Scientist: The target is a Dabb family protein from Clostridium: MIRHIVSWNYREDLSKEENYKNARKVKEDLEGLKDKIEGIKFIEVIIDPIKSCTADVILISEFETMKELDYYQVHDEHVKVGKFIRANLTNRQCIDYEF

The starting antibody Fv, numbered sequentially along each chain, is: VH: EVQLVESGGGLVQPGRSLRLSCAASGFIFRRSFMNWVRQAPGKGLEWVSGISGFYGTTSYADSVQGRFTISRDNGKNSLYLQMNSLRAEDTALYFCAKIWLDADDEEIGAVWGQGTMVTVSS VL: QSELTQPRSVSGSPGQSVTISCTGSSSDVGGFTVVHWYQQHPGKAPKLLISGNDDRASGVPDRFSGSKSGNTASLTISGLQAEDEADYYCQSFGGPLTTNVFGTGTDVTVL

In silico complex, binder last:
Amino acid sequence: MIRHIVSWNYREDLSKEENYKNARKVKEDLEGLKDKIEGIKFIEVIIDPIKSCTADVILISEFETMKELDYYQVHDEHVKVGKFIRANLTNRQCIDYEF
Amino acid sequence: EVQLVESGGGLVQPGRSLRLSCAASGFIFRRSFMNWVRQAPGKGLEWVSGISGFYGTTSYADSVQGRFTISRDNGKNSLYLQMNSLRAEDTALYFCAKIWLDADDEEIGAVWGQGTMVTVSS
Amino acid sequence: QSELTQPRSVSGSPGQSVTISCTGSSSDVGGFTVVHWYQQHPGKAPKLLISGNDDRASGVPDRFSGSKSGNTASLTISGLQAEDEADYYCQSFGGPLTTNVFGTGTDVTVL
């Protein structure tokens, strides 16, 4: 199994309200990929992390193998969501590991 | 600035072997998906092989499967293509290419080297 | 193993628009995925124009645009200029990011 974790921060040039609106859309769109892309075993986006967290938006996802993760990455539906994310969130970091 | 420089091309006889190298700079090589793409004289682009960053997962075009081996040395920021049992149809300009969809610090995209020429002829 | 189908050539006069199609032709690579577009002038390495179906690469003029619908991607060059005369290739992934599929290439001529 592969666990794919990605974190982002808010844009500093957007209001708190606009950043949160964008985070809700990211959560809805990424979690919705489970119905559109085969091979996603688990997907959840956290937009209200606890105060000790330095990330503002967190994707947690799981795939059977690297093959399914790679397919997810190149899928048109994921690419669409990724474009919105790149325009509206910053400081992307990625944690991938086997479990 | 991202740079890819290929070397190791040359004239070889059919059935012989050749090893291509690609020196990379200006990006985090050990995390990058790397590719070899070739172009026969007057022809289009043909993907040859790819390798992932951390796990080193490899893929090959059917035309080279079993004859070519892609590898990387993340300590030297270098990509390699070992070409065995060369045939006349392997004659081409061989490009090293970074082709990616999701880059941590860069635009989604691709960067190409200038290529190294391989000629397989008697 | 797959090859993406492009027209062999297209032509247009300066200022006109041309569109290059790219059609996925095989089901044995896990489907037709995201598409990149490259421009190649004679004797030069390919240059990225469009990534992710429709994102212009840095420094690429707005007269270049990409789209994808179903099993066909398109590159449109509006306001055609002499320097746009080149070969153009689409490229997609066979599912794994380590597997790439290139189009047959299109020769664009400016009349």

Colleague: All structures and outcomes here are computational predictions about the interface, not measurements.

Scientist: What does light-chain V34F+L97R do? V34 touches target V74, D76 and V79, and L97 rests against target D70, Q73 and V74.

Colleague: It comes out far behind the start, with no reliable placement. Larger side chains may crowd this patch.

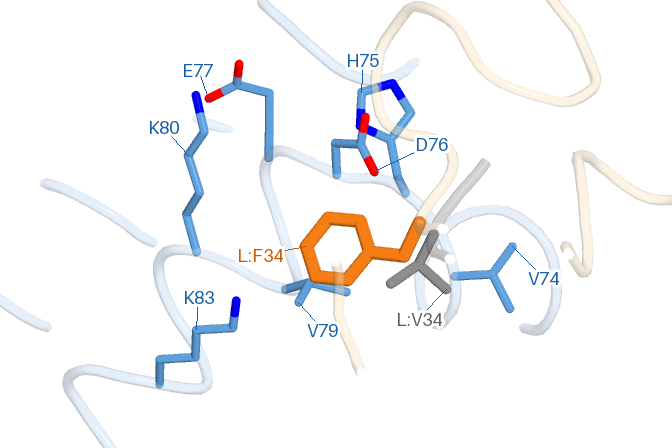
Light-chain V34F overlaid on the earlier pose near target V74 and V79, with the old side chain gray, the new orange and the target blue. Dashes in these pictures mark polar contacts in a single prediction; the description keeps to bonds found in a majority of the models.

Scientist: And heavy-chain D102Q + light-chain N53Y? D102 grazes target Q73 and R92, while N53 hydrogen-bonds to target D76.

Colleague: The modelled interface deteriorates sharply, leaving the pose uncertain. Tyrosine may be too large to reproduce asparagine's bond.

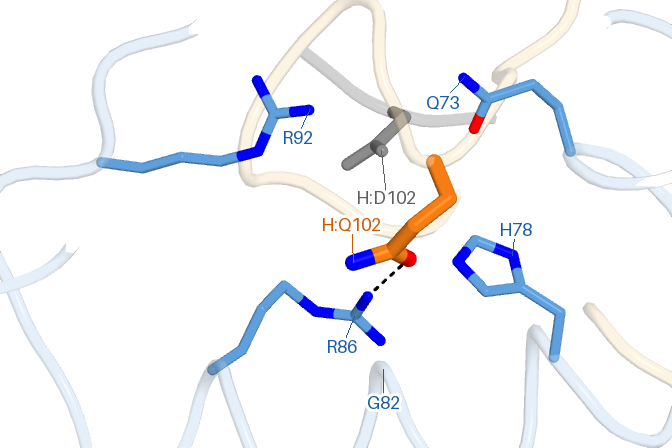
Heavy-chain D102Q near target Q73 and R92.

Scientist: Heavy-chain L101N + light-chain D54G? L101 contacts target V74, and D54 forms a salt bridge with target K83.

Colleague: It draws level, so the incumbent stays. The antibody shifts, N101 meets target V79, and G54 loses contact. New heavy-chain hydrogen bonds to target D70 and D96 may compensate.

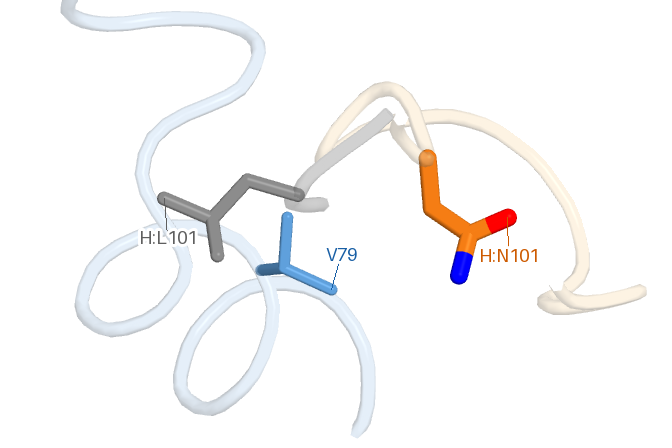
Heavy-chain L101N near target V79, with the old binder overlaid on the new pose.

Scientist: Light-chain T33D+G95F? T33 leans on target V74, and G95 skims target D70 and Y71.

Colleague: That falls behind, without a dependable pose. A charge beside hydrophobic target V74 could be costly.

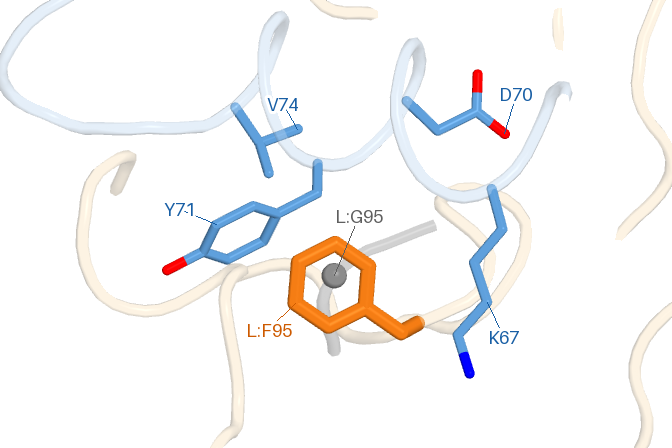
Light-chain G95F overlaid on the earlier pose near target D70 and Y71.

Scientist: What about heavy-chain L101P+D102G + light-chain G95Y? Of these, only L101 has a firm contact, with target V74.

Colleague: The prediction hardly moves, and the incumbent remains. P101 keeps that contact, G102 brushes target Q73, and Y95 meets target Y71. These positions seem tolerant.

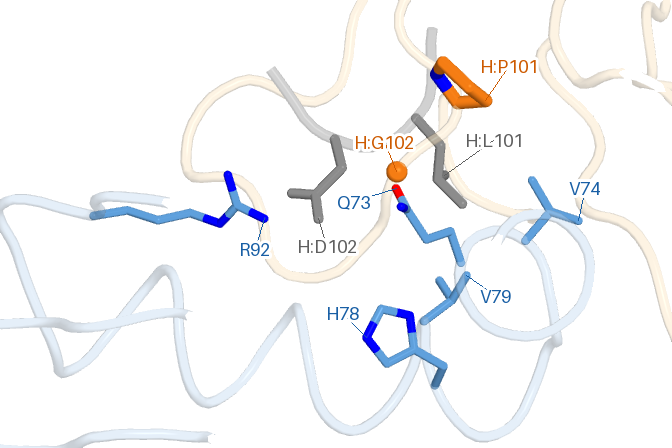
Heavy-chain L101P+D102G near target Q73 and V74.

Scientist: And heavy-chain L101Q+D102G + light-chain P96I? L101 sits against target V74, D102 grazes target Q73 and R92, and P96 just reaches target D70.

Colleague: This comes out ahead and becomes the incumbent. The replacements touch little, but heavy-chain W100 now meets target V79, and heavy-chain A103 gains a backbone bond with target Q73 and packing against target H78. Glycine may help the loop settle, though it brought no gain in the previous combination.

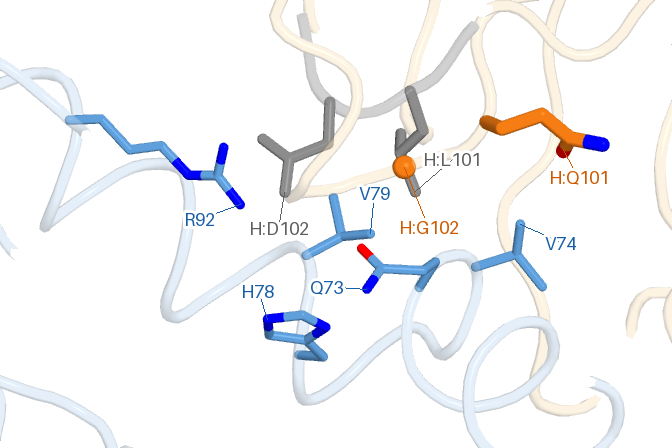
Heavy-chain L101Q+D102G near target Q73, V74 and V79.

Scientist: Light-chain G52R+F93L? G52's backbone bonds to target K83, and F93 lies against target V74.

Colleague: It lands far behind, with no trustworthy pose. Target K83 and R86 may repel arginine, and leucine may fit less well than a ring.

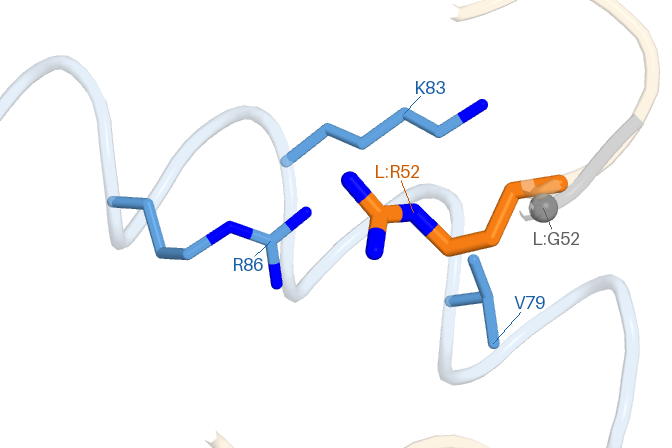
Light-chain G52R overlaid on the earlier pose near target K83 and R86.

Scientist: Heavy-chain Q101L + light-chain F93Y? Q101 skims target Q73 and V74, while F93 presses on that same valine.

Colleague: The modelled interface improves, and both replacements carry forward. L101 only brushes target V74, Y93 still packs there, and heavy-chain W100 trades target V79 for D70 and V74. Better seating of the tryptophan may explain the gain.

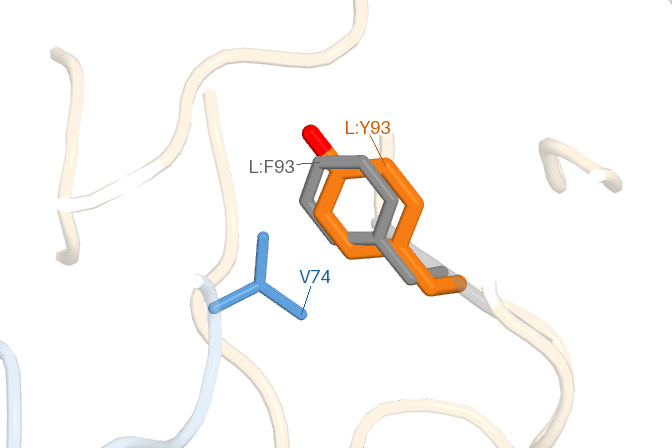
Light-chain F93Y beside target V74.

Scientist: How does heavy-chain W100G+G102N fare? W100 covers target D70 and V74, and G102 lightly touches target Q73 and V74.

Colleague: It comes out behind. Neither new residue holds a contact, the antibody shifts, and hydrogen bonds to target Q73 disappear. The large ring probably braces the loop.

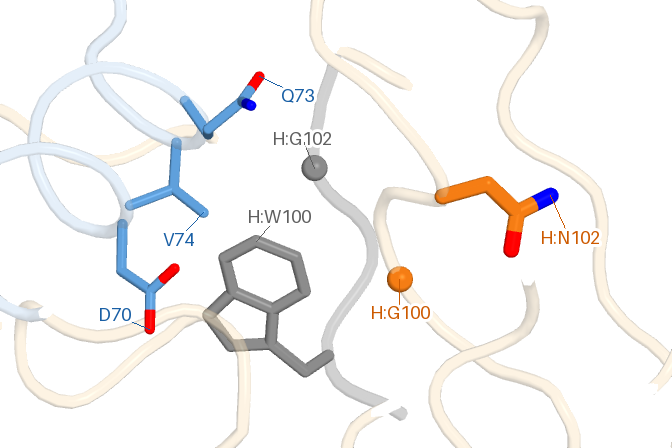
Heavy-chain W100G+G102N near target D70, Q73 and V74.

Scientist: Heavy-chain D104N + light-chain G31Q+L97R? D104 bonds to target Q73 and pairs with target R92, G31 grazes target D76, and L97 contacts target D70 and Y71.

Colleague: The modelled interface deteriorates greatly, and no pose is convincing. Neutralizing the aspartate or putting charge at light-chain 97 could each be responsible.

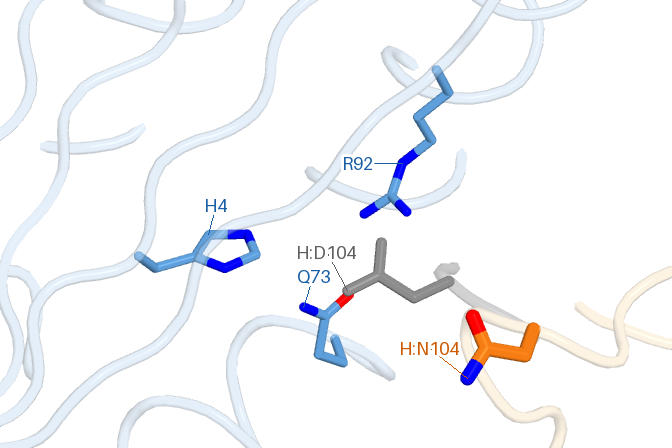
Heavy-chain D104N overlaid on the earlier pose near target Q73 and R92.

Scientist: Heavy-chain Y55G + light-chain L97G? Y55 touches target M66 and bonds to target E98, while L97 rests on target D70 and Y71.

Colleague: That ends far behind. G55 loses contact, G97 scarcely reaches target K67 and D70, and heavy-chain W100 loses its packing as the pose shifts. Removing both side chains likely strips away support.

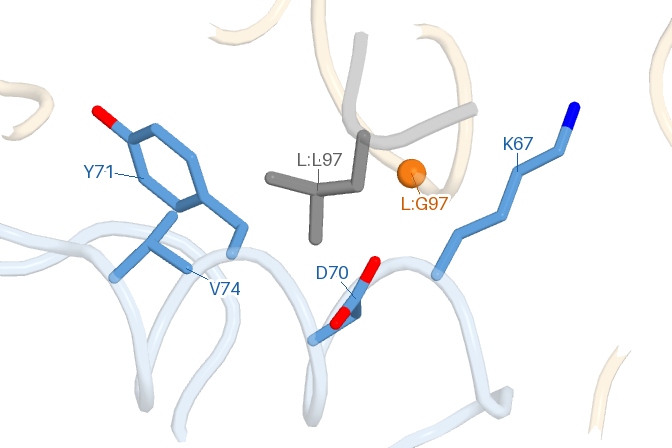
Light-chain L97G near target K67, D70 and Y71.

Scientist: Light-chain T33S+V34T? T33 contacts target Y71 and V74. V34 packs against target V74 and V79, with backbone bonds to target V74 and D76.

Colleague: The prediction puts it far behind, with no secure placement. Serine drops a methyl group and threonine swaps one for a hydroxyl, suggesting that close nonpolar packing matters here.

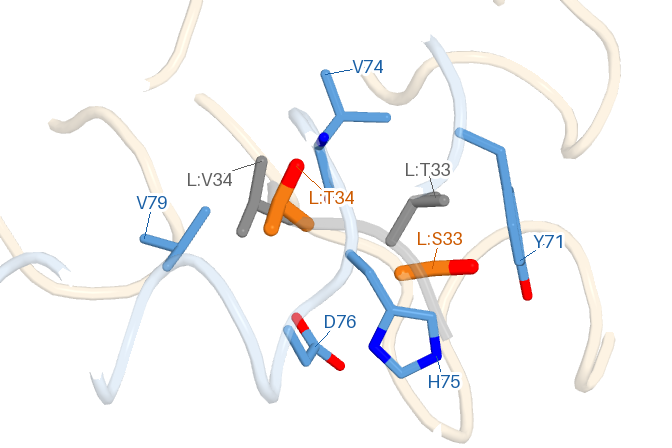
Light-chain T33S+V34T overlaid on the earlier pose near target Y71, V74 and V79.

Scientist: Heavy-chain E106Y + light-chain D55E? E106 skims target R86 and R92. D55 lies against target K83 and forms a salt bridge with target R86.

Colleague: The modelled interface improves greatly, making this the incumbent. Y106 packs against target V79 and R86, while E55 keeps the aspartate's contacts. A ring plausibly suits valine and arginine's flat face, though this round cannot separate the replacements.

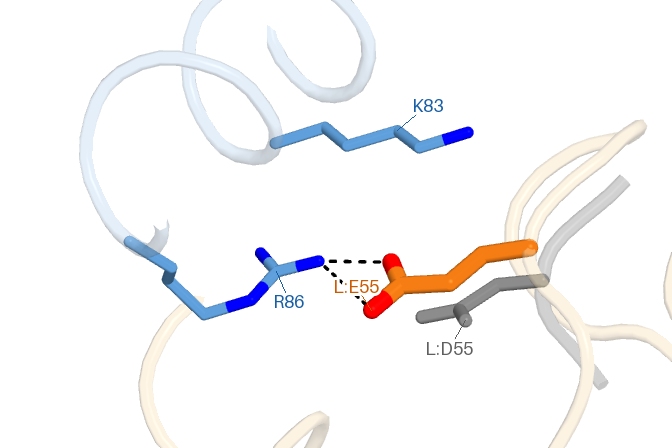
Light-chain D55E beside target K83 and R86.

Scientist: Heavy-chain Y106T + light-chain N53H+L97D? Y106 covers target V79 and R86, N53 bonds to target D76, and L97 meets target Y71.

Colleague: It drops far behind, its pose unresolved. Threonine offers less packing surface, and target D70 may repel the aspartate.

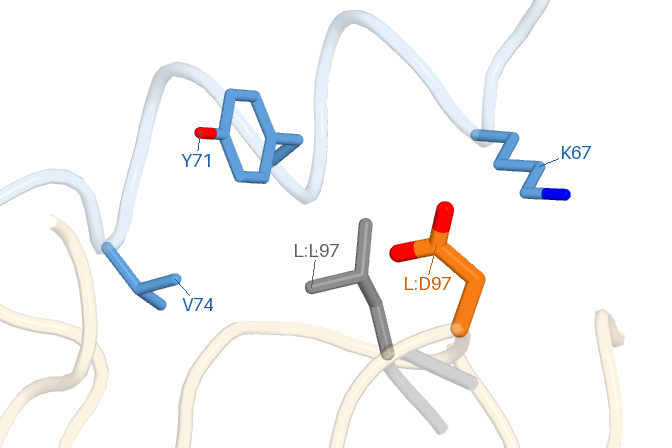
Light-chain L97D near target K67, Y71 and V74.

Scientist: Heavy-chain W100S+D104G? W100 spans target D70, Q73 and V74, and D104 pairs with target R92.

Colleague: The modelled interface deteriorates severely. S100 holds no contact, G104 only grazes target Q73 and R92, and heavy-chain Y106 loses its packing. Without ring and charge, the loop probably lacks anchors.

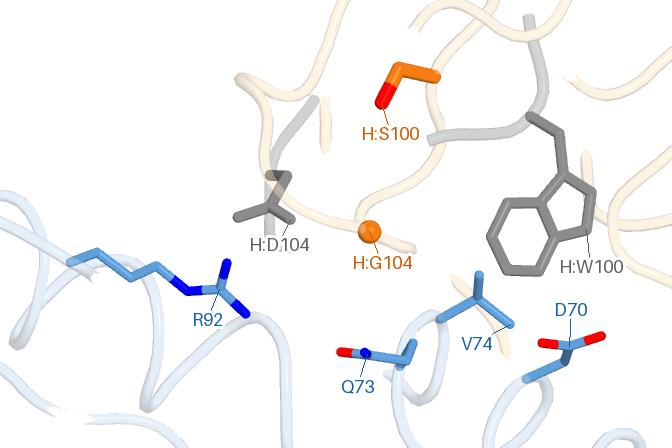
Heavy-chain W100S+D104G near target D70, Q73, V74 and R92.

Scientist: Heavy-chain A103S + light-chain Y93F? A103's backbone bonds to target Q73, and Y93 touches target V74.

Colleague: This comes out far behind. F93 keeps its contact, but S103 loses the bond, and heavy-chain W100 and Y106 lose some packing. Small changes apparently disturb neighbouring anchors, though the contacts don't show how.

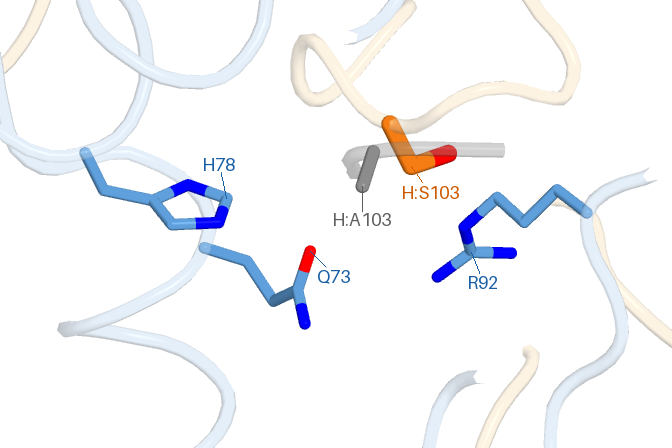
Heavy-chain A103S near target Q73, H78 and R92.

Scientist: Heavy-chain Y55G+A103G + light-chain E55D? Y55 now just brushes target E98, A103 bonds to target Q73, and E55 engages target K83 and R86.

Colleague: It trails far behind in the prediction. The pose shifts, G55 holds no contact, G103 loses the bond, and D55 pairs with target K83 instead of R86. Heavy-chain W100 and Y106 lose some packing, perhaps because their loop loosens.

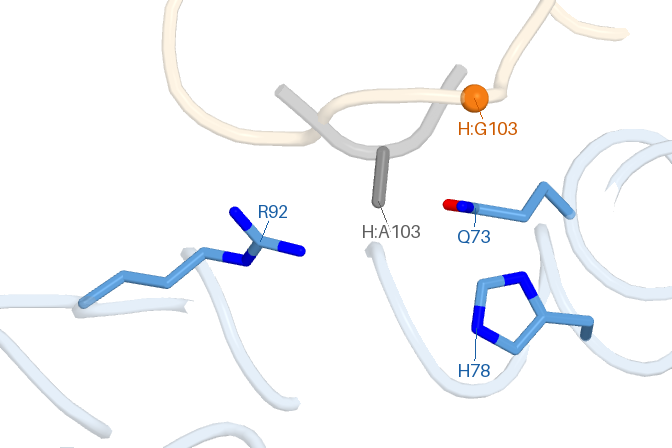
Heavy-chain A103G near target Q73, H78 and R92.

Scientist: Which design leads overall?

Colleague: The one carrying heavy-chain D102G+E106Y and light-chain D55E+F93Y+P96I, with heavy-chain 101 back at leucine. Its interface is confidently predicted, and it comes out far ahead of the start: VH: EVQLVESGGGLVQPGRSLRLSCAASGFIFRRSFMNWVRQAPGKGLEWVSGISGFYGTTSYADSVQGRFTISRDNGKNSLYLQMNSLRAEDTALYFCAKIWLGADDYEIGAVWGQGTMVTVSS VL: QSELTQPRSVSGSPGQSVTISCTGSSSDVGGFTVVHWYQQHPGKAPKLLISGNDERASGVPDRFSGSKSGNTASLTISGLQAEDEADYYCQSYGGILTTNVFGTGTDVTVL

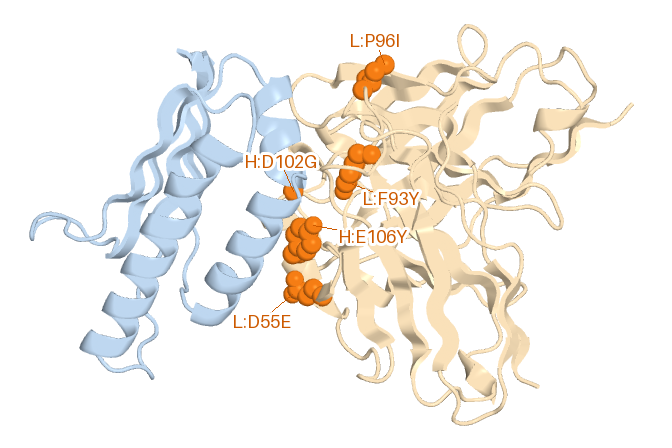
The final complex, with the target pale blue, the binder pale orange and side chains that differ from the start as orange spheres.

Scientist: So what does this target want from a binder?

Colleague: The predictions favor nonpolar and aromatic cover over target Y71, V74 and V79. That means rings at heavy-chain W100 and Y106 and light-chain Y93, compact branched residues at light-chain T33 and V34, and leucine at light-chain 97.

Around that patch, they favor complementary charges: heavy-chain D104 for target R92, light-chain D54 and E55 for target K83 and R86, and light-chain K68 for target D76. Hydrogen bonds come from light-chain N53 and the backbones of light-chain F32 and V34 and heavy-chain A103.

Since the replacements come in groups, individual roles are inferred. Heavy-chain 101 looks tolerant, but the predictions disfavor shrinking the aromatic anchors, changing heavy-chain A103, neutralizing heavy-chain D104, adding bulk at light-chain 34, 52 or 53, or making light-chain 33, 34 or 97 more polar.